# Varying a minibinder against a Bacillus phage nuclease

The target is a DNA nuclease from the Bacillus phage SPbeta, annotated as a lipoprotein.

Target sequence: MVDVSLDRAVDGDTIKISYNGNVDTVRYLLVDTPETKKPDSCVQPYGEDASKRNKELVSSGKLQLEFDKGDRRDKYGRLLAYVYVDGKSVQETLLKEGLARVAYIYEPNTKYIDQFRKDEQEAKSEKLSIWSRNGYVTNRGFKGCVK

Starting binder: LIEFIAERLVALGPEAFAEIERMADALAKAGEGDNESPNSPEPRFLYLLVRASDRARVLARQQ

The two are predicted to dock like this:
Amino acid sequence: MVDVSLDRAVDGDTIKISYNGNVDTVRYLLVDTPETKKPDSCVQPYGEDASKRNKELVSSGKLQLEFDKGDRRDKYGRLLAYVYVDGKSVQETLLKEGLARVAYIYEPNTKYIDQFRKDEQEAKSEKLSIWSRNGYVTNRGFKGCVK
Amino acid sequence: LIEFIAERLVALGPEAFAEIERMADALAKAGEGDNESPNSPEPRFLYLLVRASDRARVLARQQ
């Protein structure tokens, strides 16, 4: 676990952190949240909710990153990590509240896939947030948008 | 190259830099997954833009 400072919350699954005088963009491993700002002006339901909740979480305490065994950065130079606030997983919180789906499962960056699927199923069974909209969550992402 | 781009971003001023930063983050989000569309962001270019934007945030604070 690496202690870092929050620089800026970007959206529901992405933040910028400060560490040792440098800034990096962090993309959360194994989760995907609805988008708030698609290039085509399409806004996905619960995208703003996920963004707002993520900002609340990562601003509320001691921020830490955990890296997995695979690539540390994606093809866009973003750090790939599990994110914790005061020892509590941000990914698990978002999944349990129905604000994220399990996604982008690329070996060997899969340390917590079983636990995350369990958290996701909990929210799905309760029809929380993204799961309250029939057909909204697909294997390719979030279907539809609001302008 | 990252340092050069970052310096140019800071020189543009805070409003223009913030807009370009938002665009870079949005394009990275749009390119997630196995997207093979001709409109997918070019990875090498966007890599430089994301990294330079993060570097520019550091440089801007030294003002």

The site combines strands bearing Arg8, Lys16 and Arg27, acidic loop residues Asp13, Asp32 and Glu35, and a loop running from Arg73 to Arg78. The 63-residue binder meets it with helices 2 and 3 and the loop between them. All structures and binding changes here come from computation, not experiment.

Each variant is built on the current lead, the best design so far, and compared with it.

1. What does E21N/G31A do in helix 2? Result: the variant is predicted to bind more weakly and is dropped. Glu21 rests against target Lys16, which the shorter, neutral Asn21 only grazes. Ala31 keeps glycine's backbone hydrogen bond to target Tyr76 and adds some packing, so position 21 seems the likelier cause.

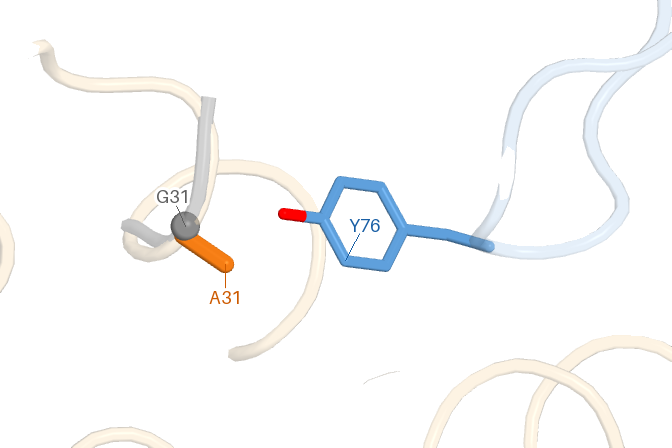
G31A beside target Tyr76, with old side chains gray, new ones orange and target residues blue in all close-ups. In every panel, a dashed line is a polar contact in that particular model; the text follows the consensus of the predictions, so the two can differ.

2. How does G33D/L46M/V58R fare, spanning the loop and helix 3? Result: predicted binding weakens, and the lead stands. Asp33 hydrogen-bonds to target Tyr104 but brings negative charge near target Asp32 and Glu35. Met46 still touches target Tyr76. Arg58 trades valine's packing against target Asn22 and Val23 for a Gly21 contact and an Asn22 hydrogen bond, while binder Arg57 loses its salt bridge to target Asp7. Repulsion and that lost bridge may both contribute.

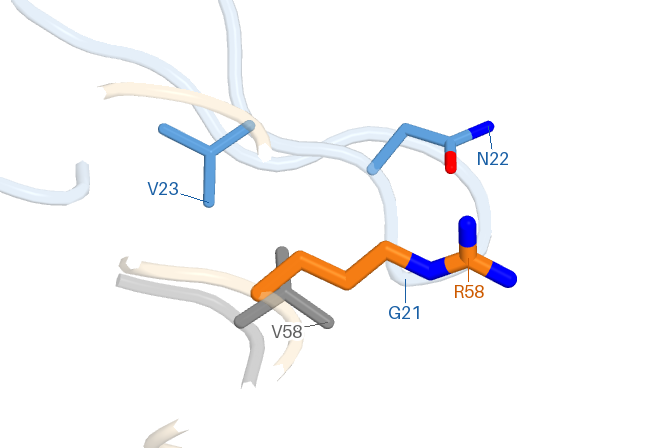
V58R with target Gly21, Asn22 and Val23.

3. What about E21Q/A30L in helix 2? Result: this pair is predicted to bind more weakly and is set aside. Gln21 still lies against target Lys16 but has no charge to complement it. Leu30, though larger than alanine, loses the contact with target Pro39. Either could matter.

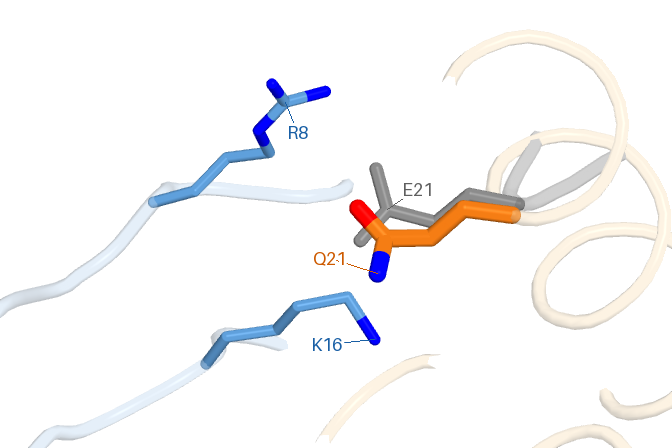
E21Q near target Arg8 and Lys16.

4. What happens with V50H/R51Q in helix 3? Result: predicted binding is much weaker, so neither is kept. His50, like valine, only brushes the target. Gln51 swaps arginine's packing against target Arg73 and Gly77 for a hydrogen bond to the Gly77 backbone. Removing the like-charge pairing with Arg73 looks helpful, so the contacts explain this large drop poorly.

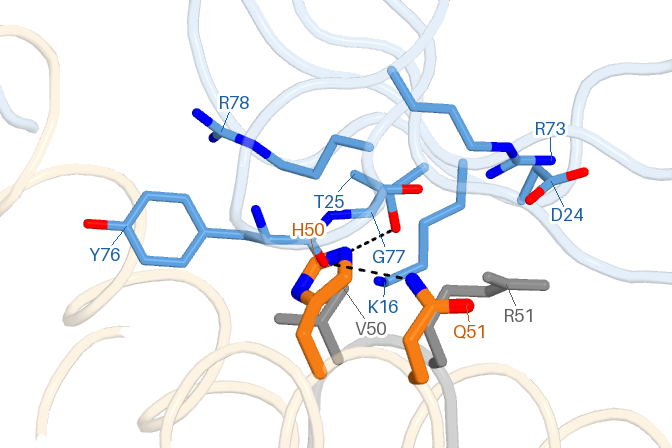
V50H and R51Q near target Thr25, Arg73, Tyr76, Gly77 and Arg78.

5. How does E21M/G33M play out in helix 2 and the loop? Result: the variant is predicted to bind far more weakly, has no reliable pose, and is discarded. It removes the acid beside target Lys16 and adds bulk where glycine skims target Tyr104 and Tyr106. Crowding or lost loop flexibility is possible, but speculative.

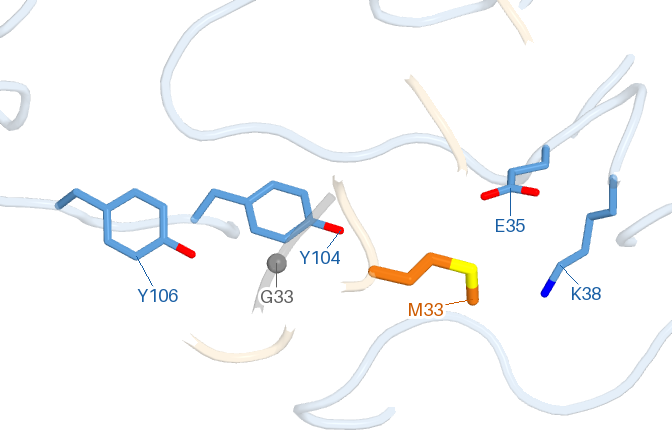
G33M superimposed on the lead's pose, near target Glu35, Lys38, Tyr104 and Tyr106.

6. What follows from S40D/P43V/A60M, in the loop and helix 3? Result: the variant is predicted to bind more tightly and becomes the current lead. Val43 sits against target Lys75 and Tyr76, as proline did, while positions 40 and 60 still make no lasting contact. Binder Asp34 gains a backbone hydrogen bond to target Lys75, suggesting the loop settles differently, though no single mutation can take credit.

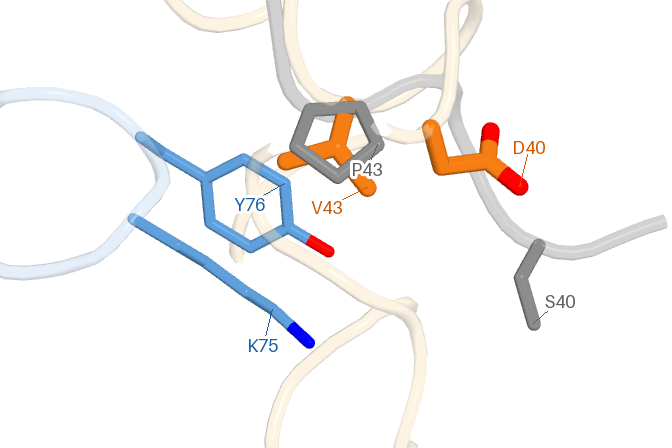
P43V and S40D with target Lys75 and Tyr76.

7. Where does E32Y/L46I/V50M take the loop and helix 3? Result: to weaker predicted binding, leaving the lead unchanged. Tyr32 spreads across target Arg27, Asp74, Arg78, Leu80 and Tyr104, but forfeits glutamate's salt bridges to those arginines. Ile46 retains target Tyr76, and Met50 reaches target Thr25 and Arg78. The added packing apparently cannot replace the charge pairing.

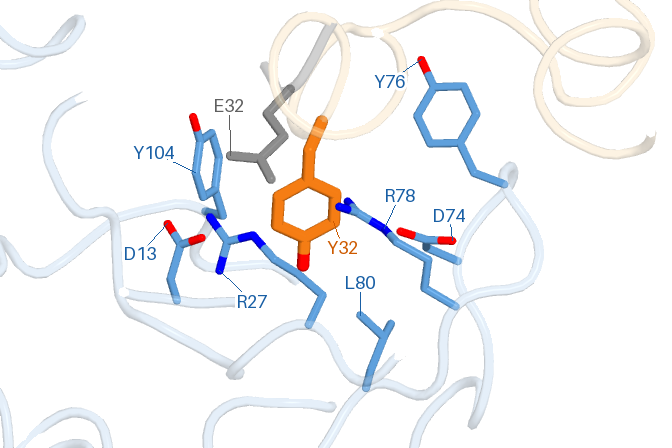
E32Y among target Arg27, Asp74, Arg78, Leu80 and Tyr104.

8. What does D25S/K29R/R55Q do across helices 2 and 3? Result: predicted binding falls sharply, and the variant is dropped. Ser25 hydrogen-bonds to target Asp11, giving up aspartate's salt bridges to target Arg8 and Lys16. Arg29 keeps lysine's bridges to target Asp13 and Asp32 and adds Asp11 and Glu35. Gln55 loses a faint touch on target Asn22. Losing Asp25 is a plausible cause.

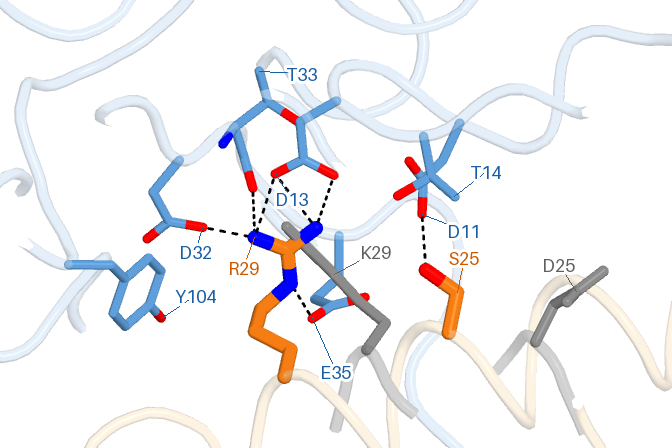
D25S and K29R near target Asp11, Asp13, Asp32 and Glu35.

9. What of E32L/Y47W, in the loop and helix 3? Result: much weaker binding is predicted, with no trustworthy pose, so the lead stays. Leucine cannot form salt bridges with target Arg27 and Arg78, and tryptophan may be too bulky where tyrosine lay against target Tyr76 and Gly77.

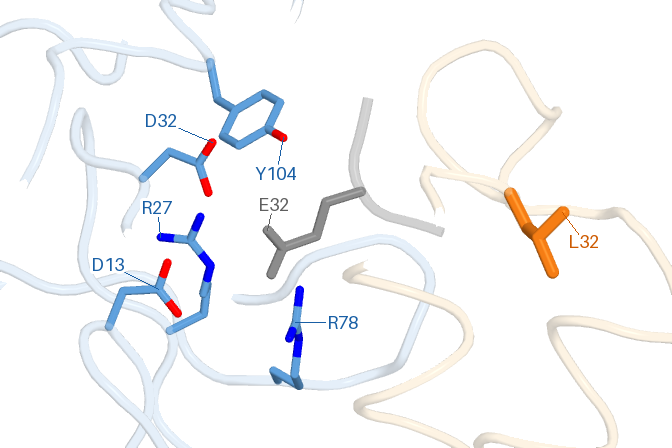
E32L overlaid on the lead's pose, near target Arg27, Arg78 and Tyr104.

10. How does E21D/E32Q/V50A fare, spread across the interface? Result: it is predicted to bind far more weakly, its placement is uncertain, and it is discarded. Asp21 shortens an acid that now bridges to target Arg8, and Ala50 trims a marginal contact. Gln32 keeps glutamate's shape without its charge, again hinting that target Arg27 and Arg78 need an acidic partner.

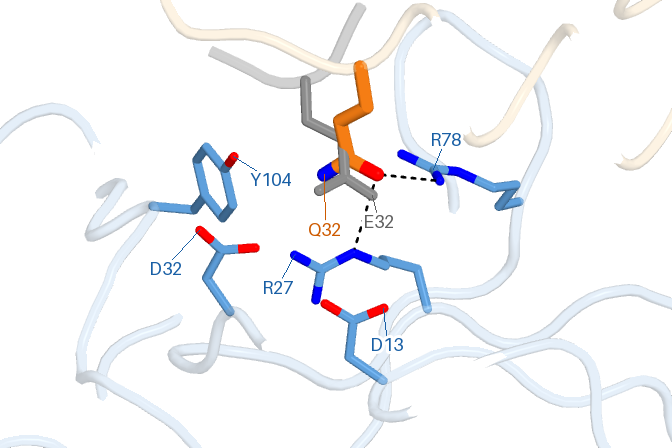
E32Q near target Asp13, Arg27, Asp32 and Arg78.

11. What do the charge reversals E15R/E36K do in helix 2 and the loop? Result: predicted binding tightens, and this becomes the current lead. Position 15 remains out of steady contact. Glu36 only grazed target Lys75, whereas Lys36 hydrogen-bonds to it through the backbone. Binder Asp34 swaps its backbone bond to Lys75 for a salt bridge, and binder Pro38 also closes in. This closer fit may outweigh binder Gly31's lost hydrogen bond to target Tyr76.

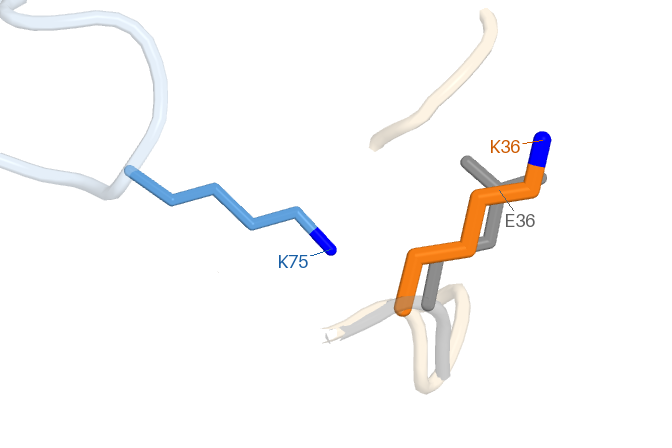
E36K beside target Lys75.

12. What comes of D25K/E32M/Y47T, in helix 2, the loop and helix 3? Result: a large loss in predicted binding, and no change of lead. Lys25 turns from target Arg8 and Lys16 to Asp11, Asp13 and Glu35, while binder Lys29 loses its Asp13 bridge. Met32 touches target Arg27 but forms no salt bridges. Thr47 keeps target Tyr76, loses Gly77 and hydrogen-bonds to the Lys75 backbone. The new charge pairs seem poor substitutes for the old.

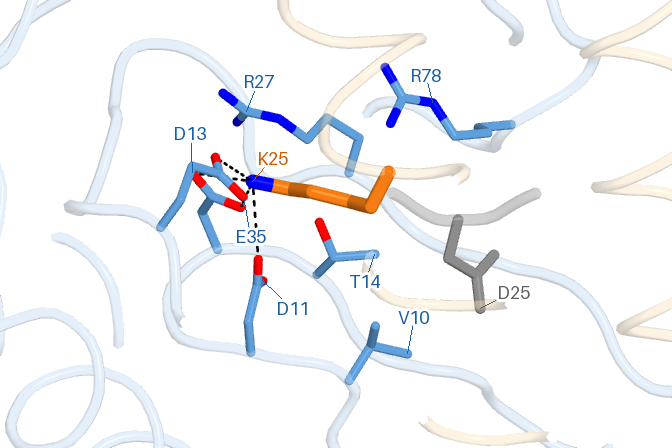
D25K near target Asp11, Asp13, Arg27 and Glu35.

13. How about L27M/N35P/L48N, across the same three segments? Result: the variant is predicted to bind more weakly and is set aside. Met27 loses leucine's contact with target Pro39, Pro35 skims target Lys75, and position 48 stays off the interface. Binder Asp34 reverts from a Lys75 salt bridge to a backbone bond, perhaps because proline restricts the loop.

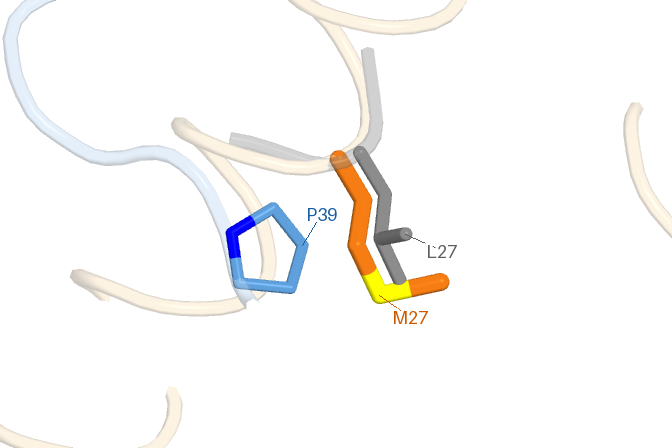
L27M with target Pro39.

14. What does K29H/K36E/R61S do, from helix 2 through helix 3? Result: predicted binding is far weaker, with no dependable pose, and the lead holds. Histidine, shorter and mostly neutral, is probably a poor replacement for lysine at target Asp13 and Asp32. Position 36 returns to glutamate, and serine cannot reproduce Arg61's salt bridge to target Asp7.

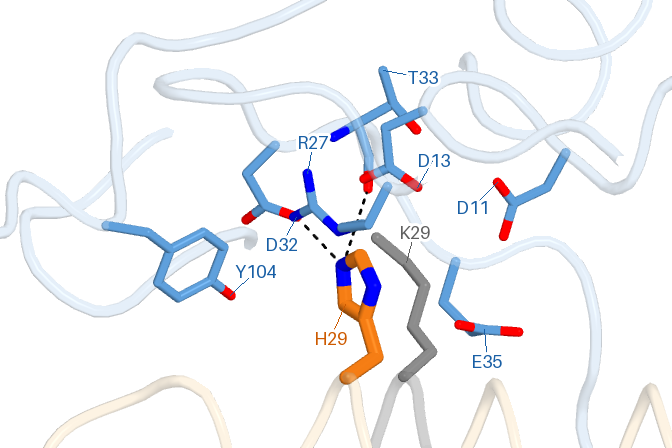
K29H near target Asp13, Asp32, Thr33 and Glu35.

15. And K29R/R57H/R61A, in helices 2 and 3? Result: this variant is predicted to bind much more weakly and is dropped. Arg29 again engages the target's acidic patch broadly. His57 hydrogen-bonds to target Arg8, but both it and Ala61 give up salt bridges to target Asp7. Binder Asp25 also loses its bridge to target Arg8. Abandoning Asp7 may be costly, though Arg29 could share the blame.

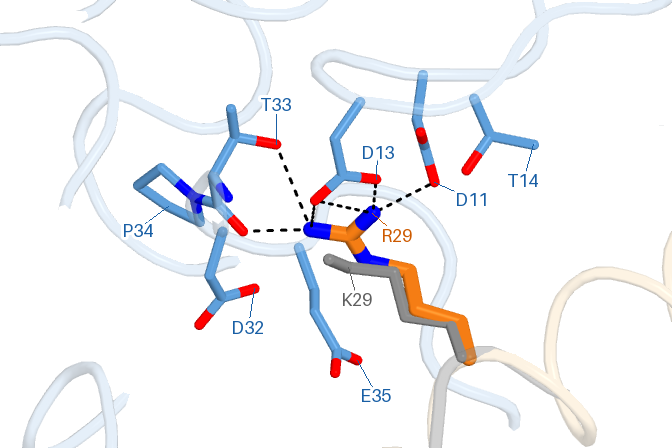
K29R among target Asp11, Asp13, Asp32, Thr33 and Glu35.

16. What happens with Y47H/V50I/S53N in helix 3? Result: tighter binding is predicted, making this the current lead. His47 preserves tyrosine's packing against target Tyr76 and Gly77 and adds hydrogen bonds to the Lys75 and Gly77 backbone. Ile50 remains a glancing contact, and position 53 still makes no steady one. Histidine's polar ring is the most visible explanation, but it is not tested alone.

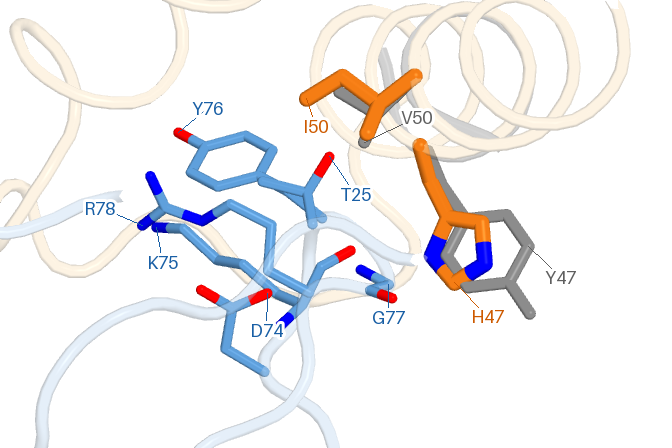
Y47H and V50I near target Thr25, Lys75, Tyr76, Gly77 and Arg78.

Variant 16 is the best overall, carrying S40D/P43V/A60M, E15R/E36K and Y47H/V50I/S53N. It is predicted to bind much more tightly than the start, with a confidently modelled interface.

Final binder: LIEFIAERLVALGPRAFAEIERMADALAKAGEGDNKSPNDPEVRFLHLLIRANDRARVLMRQQ

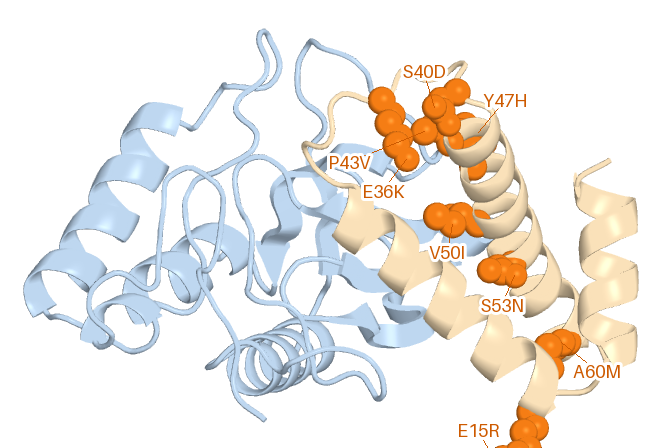
The final complex, with the target pale blue, the binder pale orange and side chains changed from the start as orange spheres.

## What this target wants

The predictions favor matched charges: binder Glu21 and Asp25 at target Lys16, Lys29 at Asp13 and Asp32, Glu32 at Arg27 and Arg78, and Arg57 and Arg61 at Asp7. Binder Asp54, never varied, also pairs with target Lys16 and hydrogen-bonds to Thr25.

They also favor a close fit around target Lys75, Tyr76 and Gly77. The binder supplies an acid at 34, a backbone hydrogen bond from Lys36, nonpolar side chains at 28, 38, 43 and 46, and a hydrogen-bonding histidine at 47. Further along, its Val58 covers target Asn22 and Val23.

Since mutations always come in groups, individual preferences remain inferences. Still, the predictions argue against removing those charges, shortening Glu21 or replacing Gly33, and against trading established salt bridges for broader packing or new charge pairs.